Q: How does a binder grip a helix whose exposed face mixes greasy side chains with lysines and acidic residues? That is the problem at this site on a DUF302 domain-containing protein from unclassified Thermoplasmatales.

The target sequence is: MPDGLYYREFASPFEKVLEDVKSKLVDSGFTVFAVIDHRKAAASVGMDMFPATVIIFGNPAGGTNLMKESPTMAIDMPSRILVLGNGATKVFFNKMEYVKERHSPGEKSEIGSKFDLKVIGLLESLA

The starting minibinder, of 90 residues, is: MSAWDKARRSLDDDFTEEDAEQAYLALLRLMERDPEAFRGLIRRFKAEADRHARERGEEPQLADMDVDELSTEEILDEIADFLARRAARN

Co-folded model of the target and the binder:
Amino acid sequence: MPDGLYYREFASPFEKVLEDVKSKLVDSGFTVFAVIDHRKAAASVGMDMFPATVIIFGNPAGGTNLMKESPTMAIDMPSRILVLGNGATKVFFNKMEYVKERHSPGEKSEIGSKFDLKVIGLLESLA
Amino acid sequence: MSAWDKARRSLDDDFTEEDAEQAYLALLRLMERDPEAFRGLIRRFKAEADRHARERGEEPQLADMDVDELSTEEILDEIADFLARRAARN
Repeated sequence: MPDGLYYREFASPFEKVLEDVKSKLVDSGFTVFAVIDHRKAAASVGMDMFPATVIIFGNPAGGTNLMKESPTMAIDMPSRILVLGNGATKVFFNKMEYVKERHSPGEKSEIGSKFDLKVIGLLESLA
Repeated sequence: MSAWDKARRSLDDDFTEEDAEQAYLALLRLMERDPEAFRGLIRRFKAEADRHARERGEEPQLADMDVDELSTEEILDEIADFLARRAARN
């Protein structure tokens, strides 16, 4: 398992999990900035791909404060969730404190830590 | 010792990001299962934390959390703040 990833496996099919994650993020007050469908991108050039969709999301107030703490974090923001359908459906969340470690090694952030707790909590609350 | 018990008892360097995650999830599960038990637990924790801070001459860290006036979401937000501060200290 790569460092810095929250991980949860689901019994539900890929498309249901994807929609449940997107809906839960919006219902929890996050903004979904983009949805990157790697399978659709592969199909556009005639290639096969397992389902893999990245949801780019965040909350501007928290994100701005993190970038003020460590300006280069802007290259790695906003936050990302991966819904993966290679086998059982899996959801990965790229923890903000891990991203911050790249930019400010050894420095922890209350803002990033709280963001991670809130996201992990909402992902664990899914059925 | 549960991650929540660890959060309650210490400001020391042993409280990790994983401890904060487990504590938060345990409280979230309690709130979903038994909202009144959740509020009772948080009320008791706040009272003990405030008392403990006064005995040490410290500012109470949860002084602004009025368990009886706040919604469940607001309480969870305050607890997430508390846990994040504890984890970020080391």

A: It has to cover the nonpolar surface while accommodating the nearby charges. At the start, binder helix 2 lies along target L117, I120, G121 and E124, while helix 4 meets target E110, S113, K114 and K118. Every target residue discussed here is numbered 95 or above, and lower numbers belong to the binder. All structures and binding effects here are computed, not measured in a laboratory.

Q: What does E21I, in helix 2, do to the starting design?

A: Predicted affinity is higher. E21 forms a salt bridge with target K95 and rests against L117 and I120. Isoleucine gives up the bridge and keeps the nonpolar contacts, although binder A20 loses its touch on L117. A hydrocarbon probably suits this greasy patch better than a carboxylate does. This mutant becomes the best design so far, and each edit is made on whichever design holds that place.

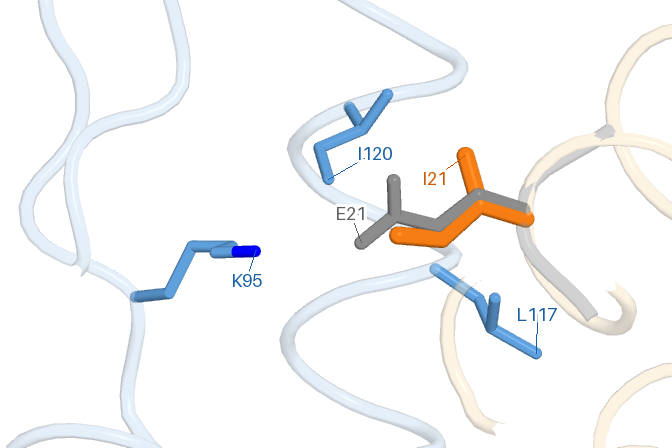
E21I beside target K95, L117 and I120, with the old side chain in gray, the new one in orange and target residues in blue. The close-ups each come from a single predicted structure, whose polar contacts are dashed; some don't hold up in repeat predictions, and the text doesn't count them.

Q: What about R29E, further along that helix?

A: It lowers predicted affinity, so R29 stays. The arginine pairs with target E124, whereas glutamate finds no lasting partner. The likely cost is the lost salt bridge, perhaps with some repulsion between the acids.

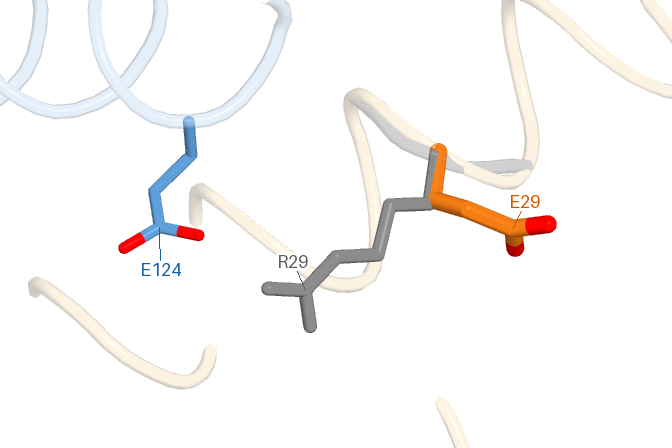
R29E shown with target E124.

Q: How does E17R, also in helix 2, fare?

A: This mutant has lower predicted affinity and is dropped. E17 lies against target E97, close to the like charge of D116. Arginine makes a salt bridge with E97 and also reaches K108. That looks favorable, so the contacts do not explain the result.

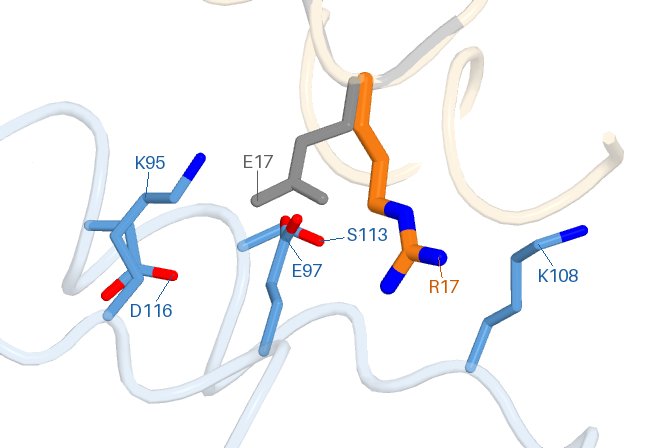
E17R among target K95, E97, K108, S113 and D116.

Q: Over on helix 4, what comes of D81W+R85K?

A: Predicted affinity is lower, and neither edit is kept. Tryptophan trades the salt bridge between D81 and target K114 for packing against E110, I111 and K114, while K85 touches E110 as R85 does. Binder D77 also loses its bridge to K118. The lost charge pairs may matter, but this mutant alone cannot separate the edits.

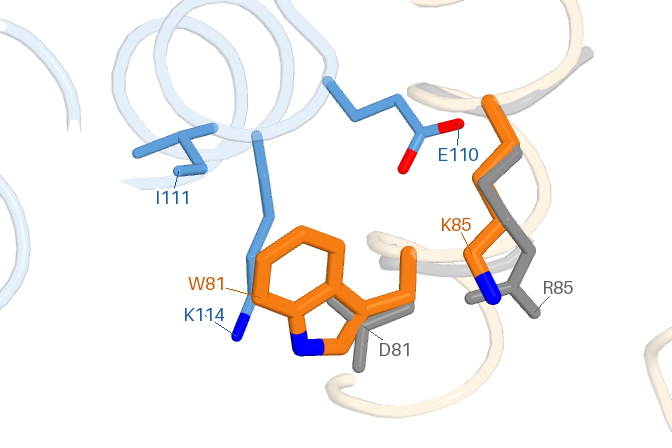
D81W+R85K with target E110, I111 and K114.

Q: And E17I?

A: Predicted affinity is far lower, so E17 remains. Isoleucine leaves target E97 and settles against S113. Further along, binder L25 loses contact with I120, and the bridge from R29 to E124 breaks. A branched, nonpolar residue in this polar corner may shift how the whole of helix 2 sits.

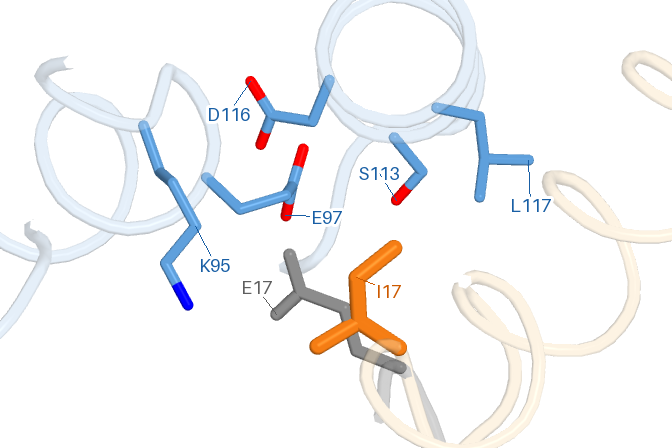
E17I near target K95, E97, S113, D116 and L117.

Q: What does R85K do by itself?

A: It leaves predicted affinity about the same and is not adopted. Either long, positive side chain lies against target E110. This points to the tryptophan as the likely source of the loss in D81W+R85K.

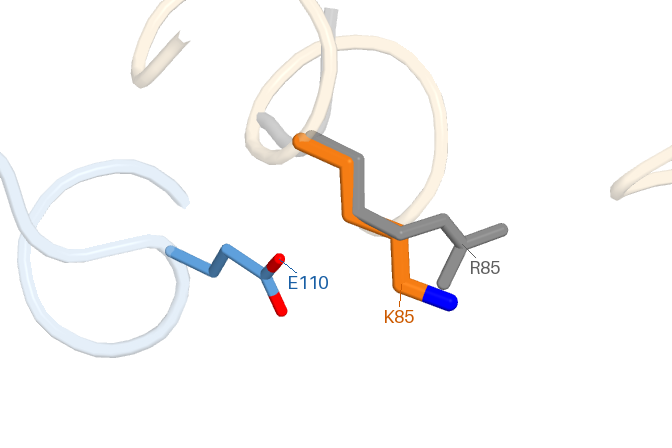
R85K next to target E110.

Q: What happens with D81S?

A: The result is higher predicted affinity. Serine stays against target K114 and replaces the salt bridge with a hydrogen bond. A small, neutral hydroxyl may satisfy the lysine while costing less to remove from water than a carboxylate. The best design so far now carries E21I+D81S.

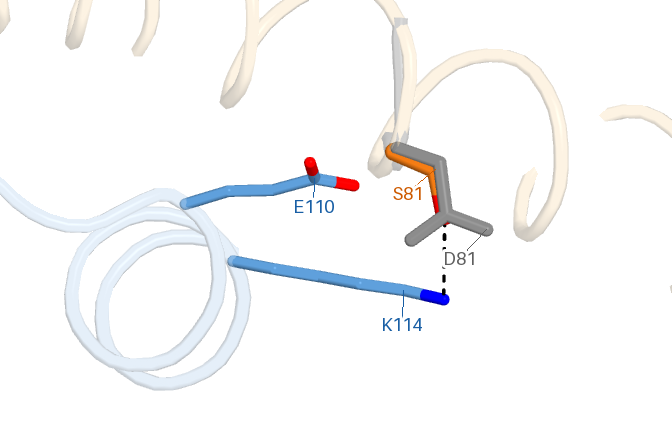
D81S with target E110 and K114.

Q: How does R85Y compare with that design?

A: Its predicted affinity is lower, so R85 is retained. In this background the arginine both touches target E110 and forms a salt bridge with it. Tyrosine preserves only the touch. Together with the tolerated lysine, this suggests that positive charge is useful here.

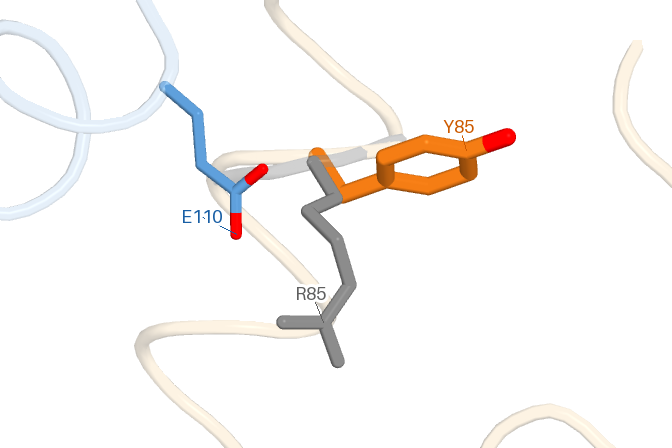
R85Y beside target E110.

Q: What about A88S, near the end of helix 4?

A: Predicted affinity is essentially unchanged, and A88 stays. Alanine sits against target loop residues K108 and S109, while serine contacts only K108. The added hydroxyl finds no hydrogen bond on the target and seems to offer little.

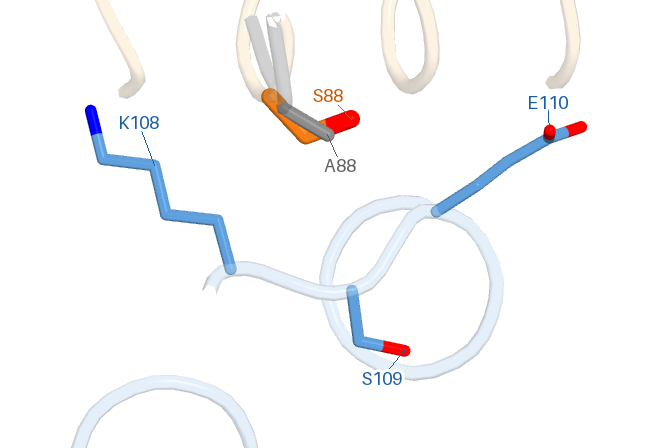
A88S with target K108, S109 and E110.

Q: What is the effect of S81R?

A: It gives much lower predicted affinity, and serine is kept. Arginine still touches target K114, but the hydrogen bond is gone. It also puts a bulky positive group beside a positive lysine. With the tryptophan result, that suggests this position suits a small side chain able to accept a hydrogen bond.

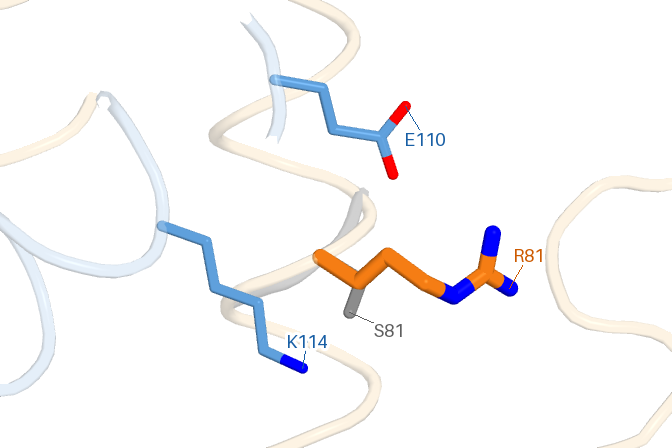
S81R near target E110 and K114.

Q: And D77K+A80G, both in helix 4?

A: Predicted affinity is far lower for the pair, which is discarded. D77 bridges to target K114 and K118, whereas lysine holds no stable contact. A80 rests on K114, but glycine only grazes L117. The hydrogen bonds from binder E32 to S125 and from S81 to K114 also disappear, as does the contact of A84 with E110. Charge repulsion and a helix loosened by glycine are both plausible, and their shares cannot be told apart.

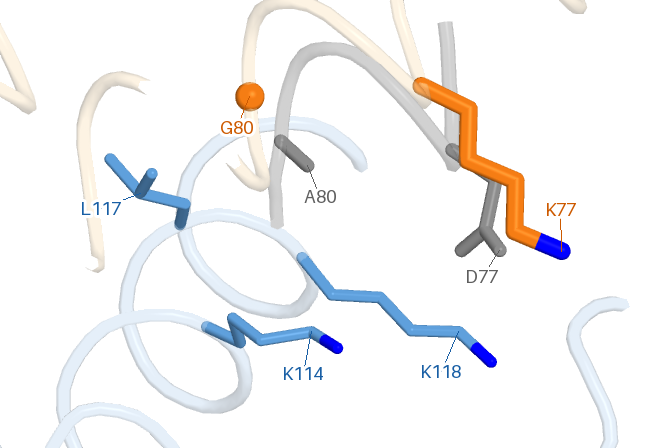
D77K+A80G with target K114, L117 and K118.

Q: Back on helix 2, how does L25W turn out?

A: Much lower predicted affinity follows, so L25 stays. Leucine fits against target I120 and E124, while tryptophan lies over E124 and S125. Binder Y24 gains contact with K118, but E17 leaves E97, L28 leaves G121, and R29 loses its bridge to E124. The large ring appears to push the binder into a different position.

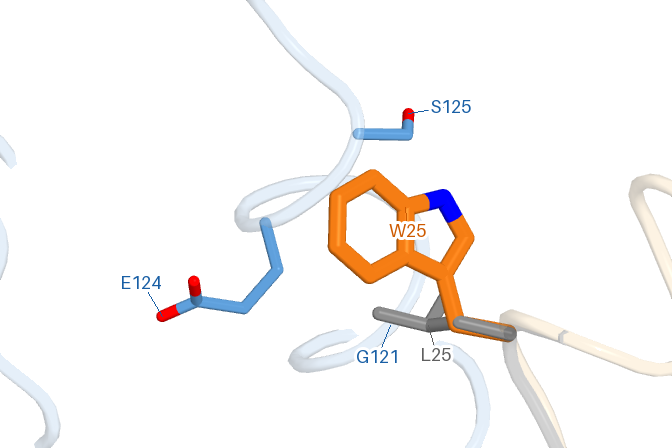
L25W with target G121, E124 and S125, the old binder superimposed on the new pose.

Q: What does D77N do?

A: It makes predicted affinity lower and is not carried forward. Asparagine has nearly the shape of aspartate, but offers a hydrogen bond to target K114 in place of salt bridges to K114 and K118. Binder E32 also loses its hydrogen bond to S125. The negative charge itself seems valuable at this position.

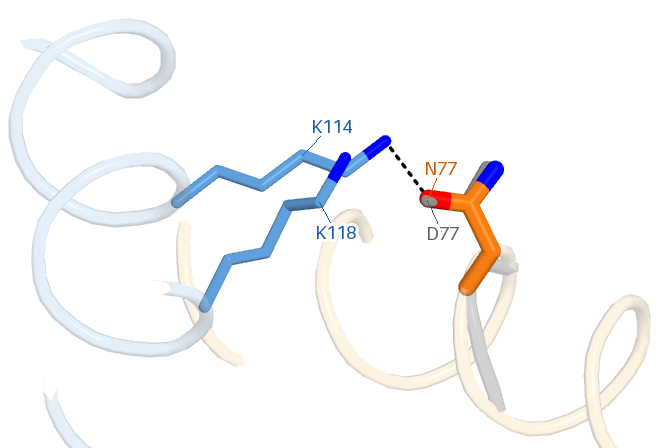
D77N beside target K114 and K118.

Q: How about L25Q?

A: Predicted affinity comes out far lower, and leucine is retained. Glutamine touches target G121 and E124 but not I120. Binder Y24 picks up K118, L28 moves from G121 to L122, and E17 parts from E97. R29 exchanges its E124 bridge for a hydrogen bond to the backbone of S125. Since both glutamine and tryptophan lose I120 and rearrange the interface, position 25 probably needs a nonpolar side chain of moderate size.

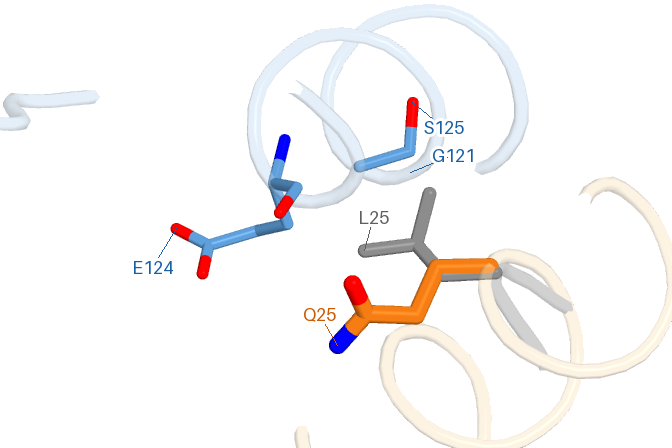
L25Q with target G121, E124 and S125, the old binder overlaid on the new pose.

Q: What comes of K6L+E17H?

A: Predicted affinity is higher, and both edits join the best design so far. Position 6, in helix 1, has no persistent target contact as lysine or leucine. Histidine at 17 keeps the contact with target E97, removes the like charge near D116, and nestles against S113 and D116, hydrogen bonding to each. Binder E18 gains a salt bridge with K95, while Y24 loses contact with G121. Histidine's ability to donate and accept hydrogen bonds may suit this corner, but neither edit appears alone, so the gain belongs to the pair.

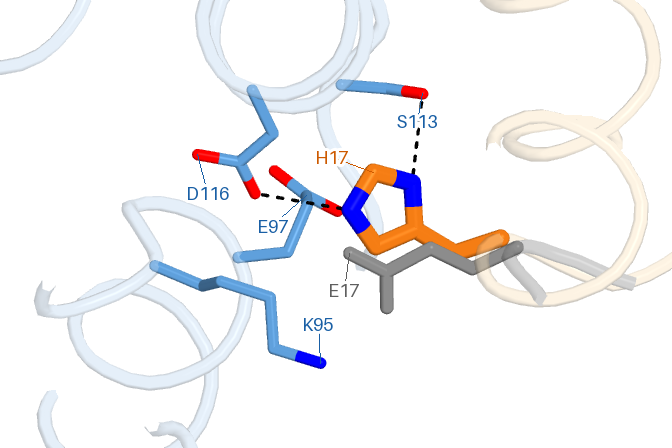
E17H among target K95, E97, S113 and D116.

Q: What does L28P, in helix 2, bring?

A: The mutant's predicted affinity is much lower, so L28 remains. Leucine covers target G121, where the absence of a side chain leaves room for it, and proline makes no lasting contact. Binder E32 loses its hydrogen bond to S125, and A88 loses K108. Proline lacks the backbone hydrogen that a helix relies on, so it probably distorts helix 2 as well as uncovering the glycine.

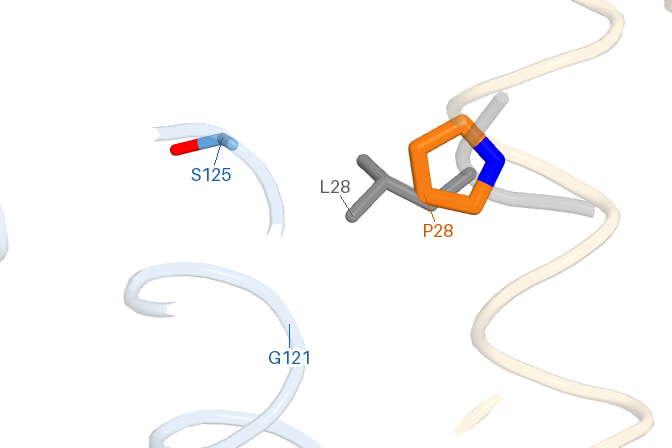
L28P with target G121 and S125.

Q: And I21D?

A: Predicted affinity is far lower, and isoleucine stays. Aspartate forms a salt bridge with target K95 but abandons L117 and I120. Binder H17 gains a hydrogen bond to E97, while losing its packing against S113 and D116 and its hydrogen bond to D116. Isoleucine covers the patch, glutamate covers it while carrying a charge, and aspartate offers only the charge, so nonpolar coverage appears to matter more here than pairing with K95.

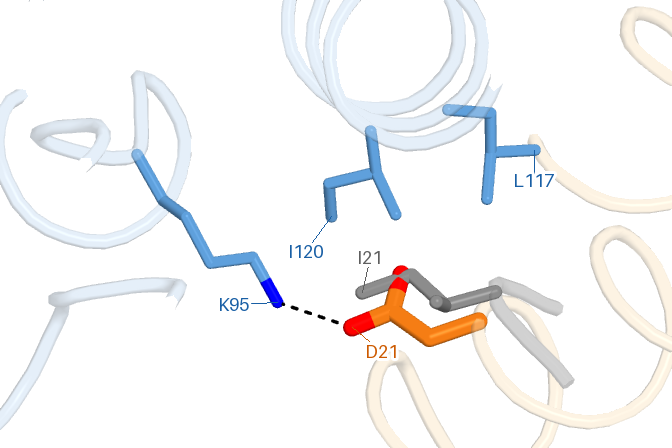
I21D near target K95, L117 and I120.

Q: Which design is best overall?

A: It is the one carrying K6L+E17H+E21I+D81S. Its predicted affinity is far higher than that of the start, and its interface is modelled with confidence.

Its sequence is: MSAWDLARRSLDDDFTHEDAIQAYLALLRLMERDPEAFRGLIRRFKAEADRHARERGEEPQLADMDVDELSTEEILDEIASFLARRAARN

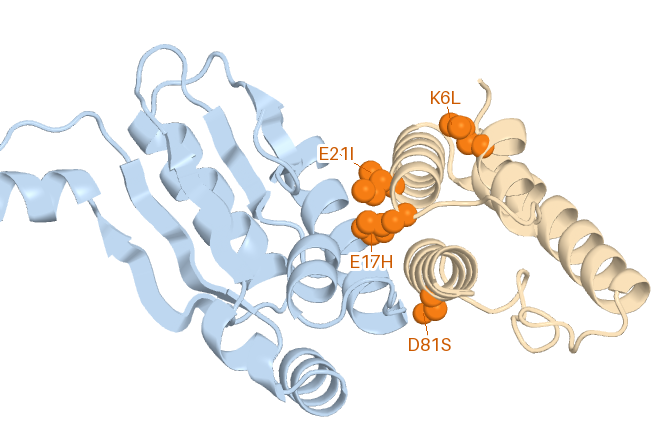
The whole final complex, with the target in pale blue, the binder in pale orange and the side chains that differ from the start as orange spheres.

Q: So what does this target want from a binder?

A: The predictions favor a nonpolar stripe on helix 2, with I21, L25 and L28 covering target L117, I120 and G121. Medium-sized aliphatic side chains suit these positions. Binder A20 and Y24 also lie on L117, though no edit tests them.

Around that stripe, they favor polar groups matched to their neighbors: a positive residue at 29 for target E124, an acid at 77 by K114 and K118, a small hydrogen-bonding residue at 81 for K114, and arginine or possibly lysine at 85 for E110. Histidine at 17, facing target S113 and D116, is favored in company with L6. Position 88 accepts alanine or serine.

They disfavor bulk at 25 or 81, polar replacements in the stripe, arginine or isoleucine at 17, proline at 28, reversing the charge at 29, and removing it at 77 or 85. A salt bridge is no guarantee of higher predicted affinity: those at 29 and 77 appear worth keeping, while at 21 and 81 the predictions prefer a neutral side chain that fits.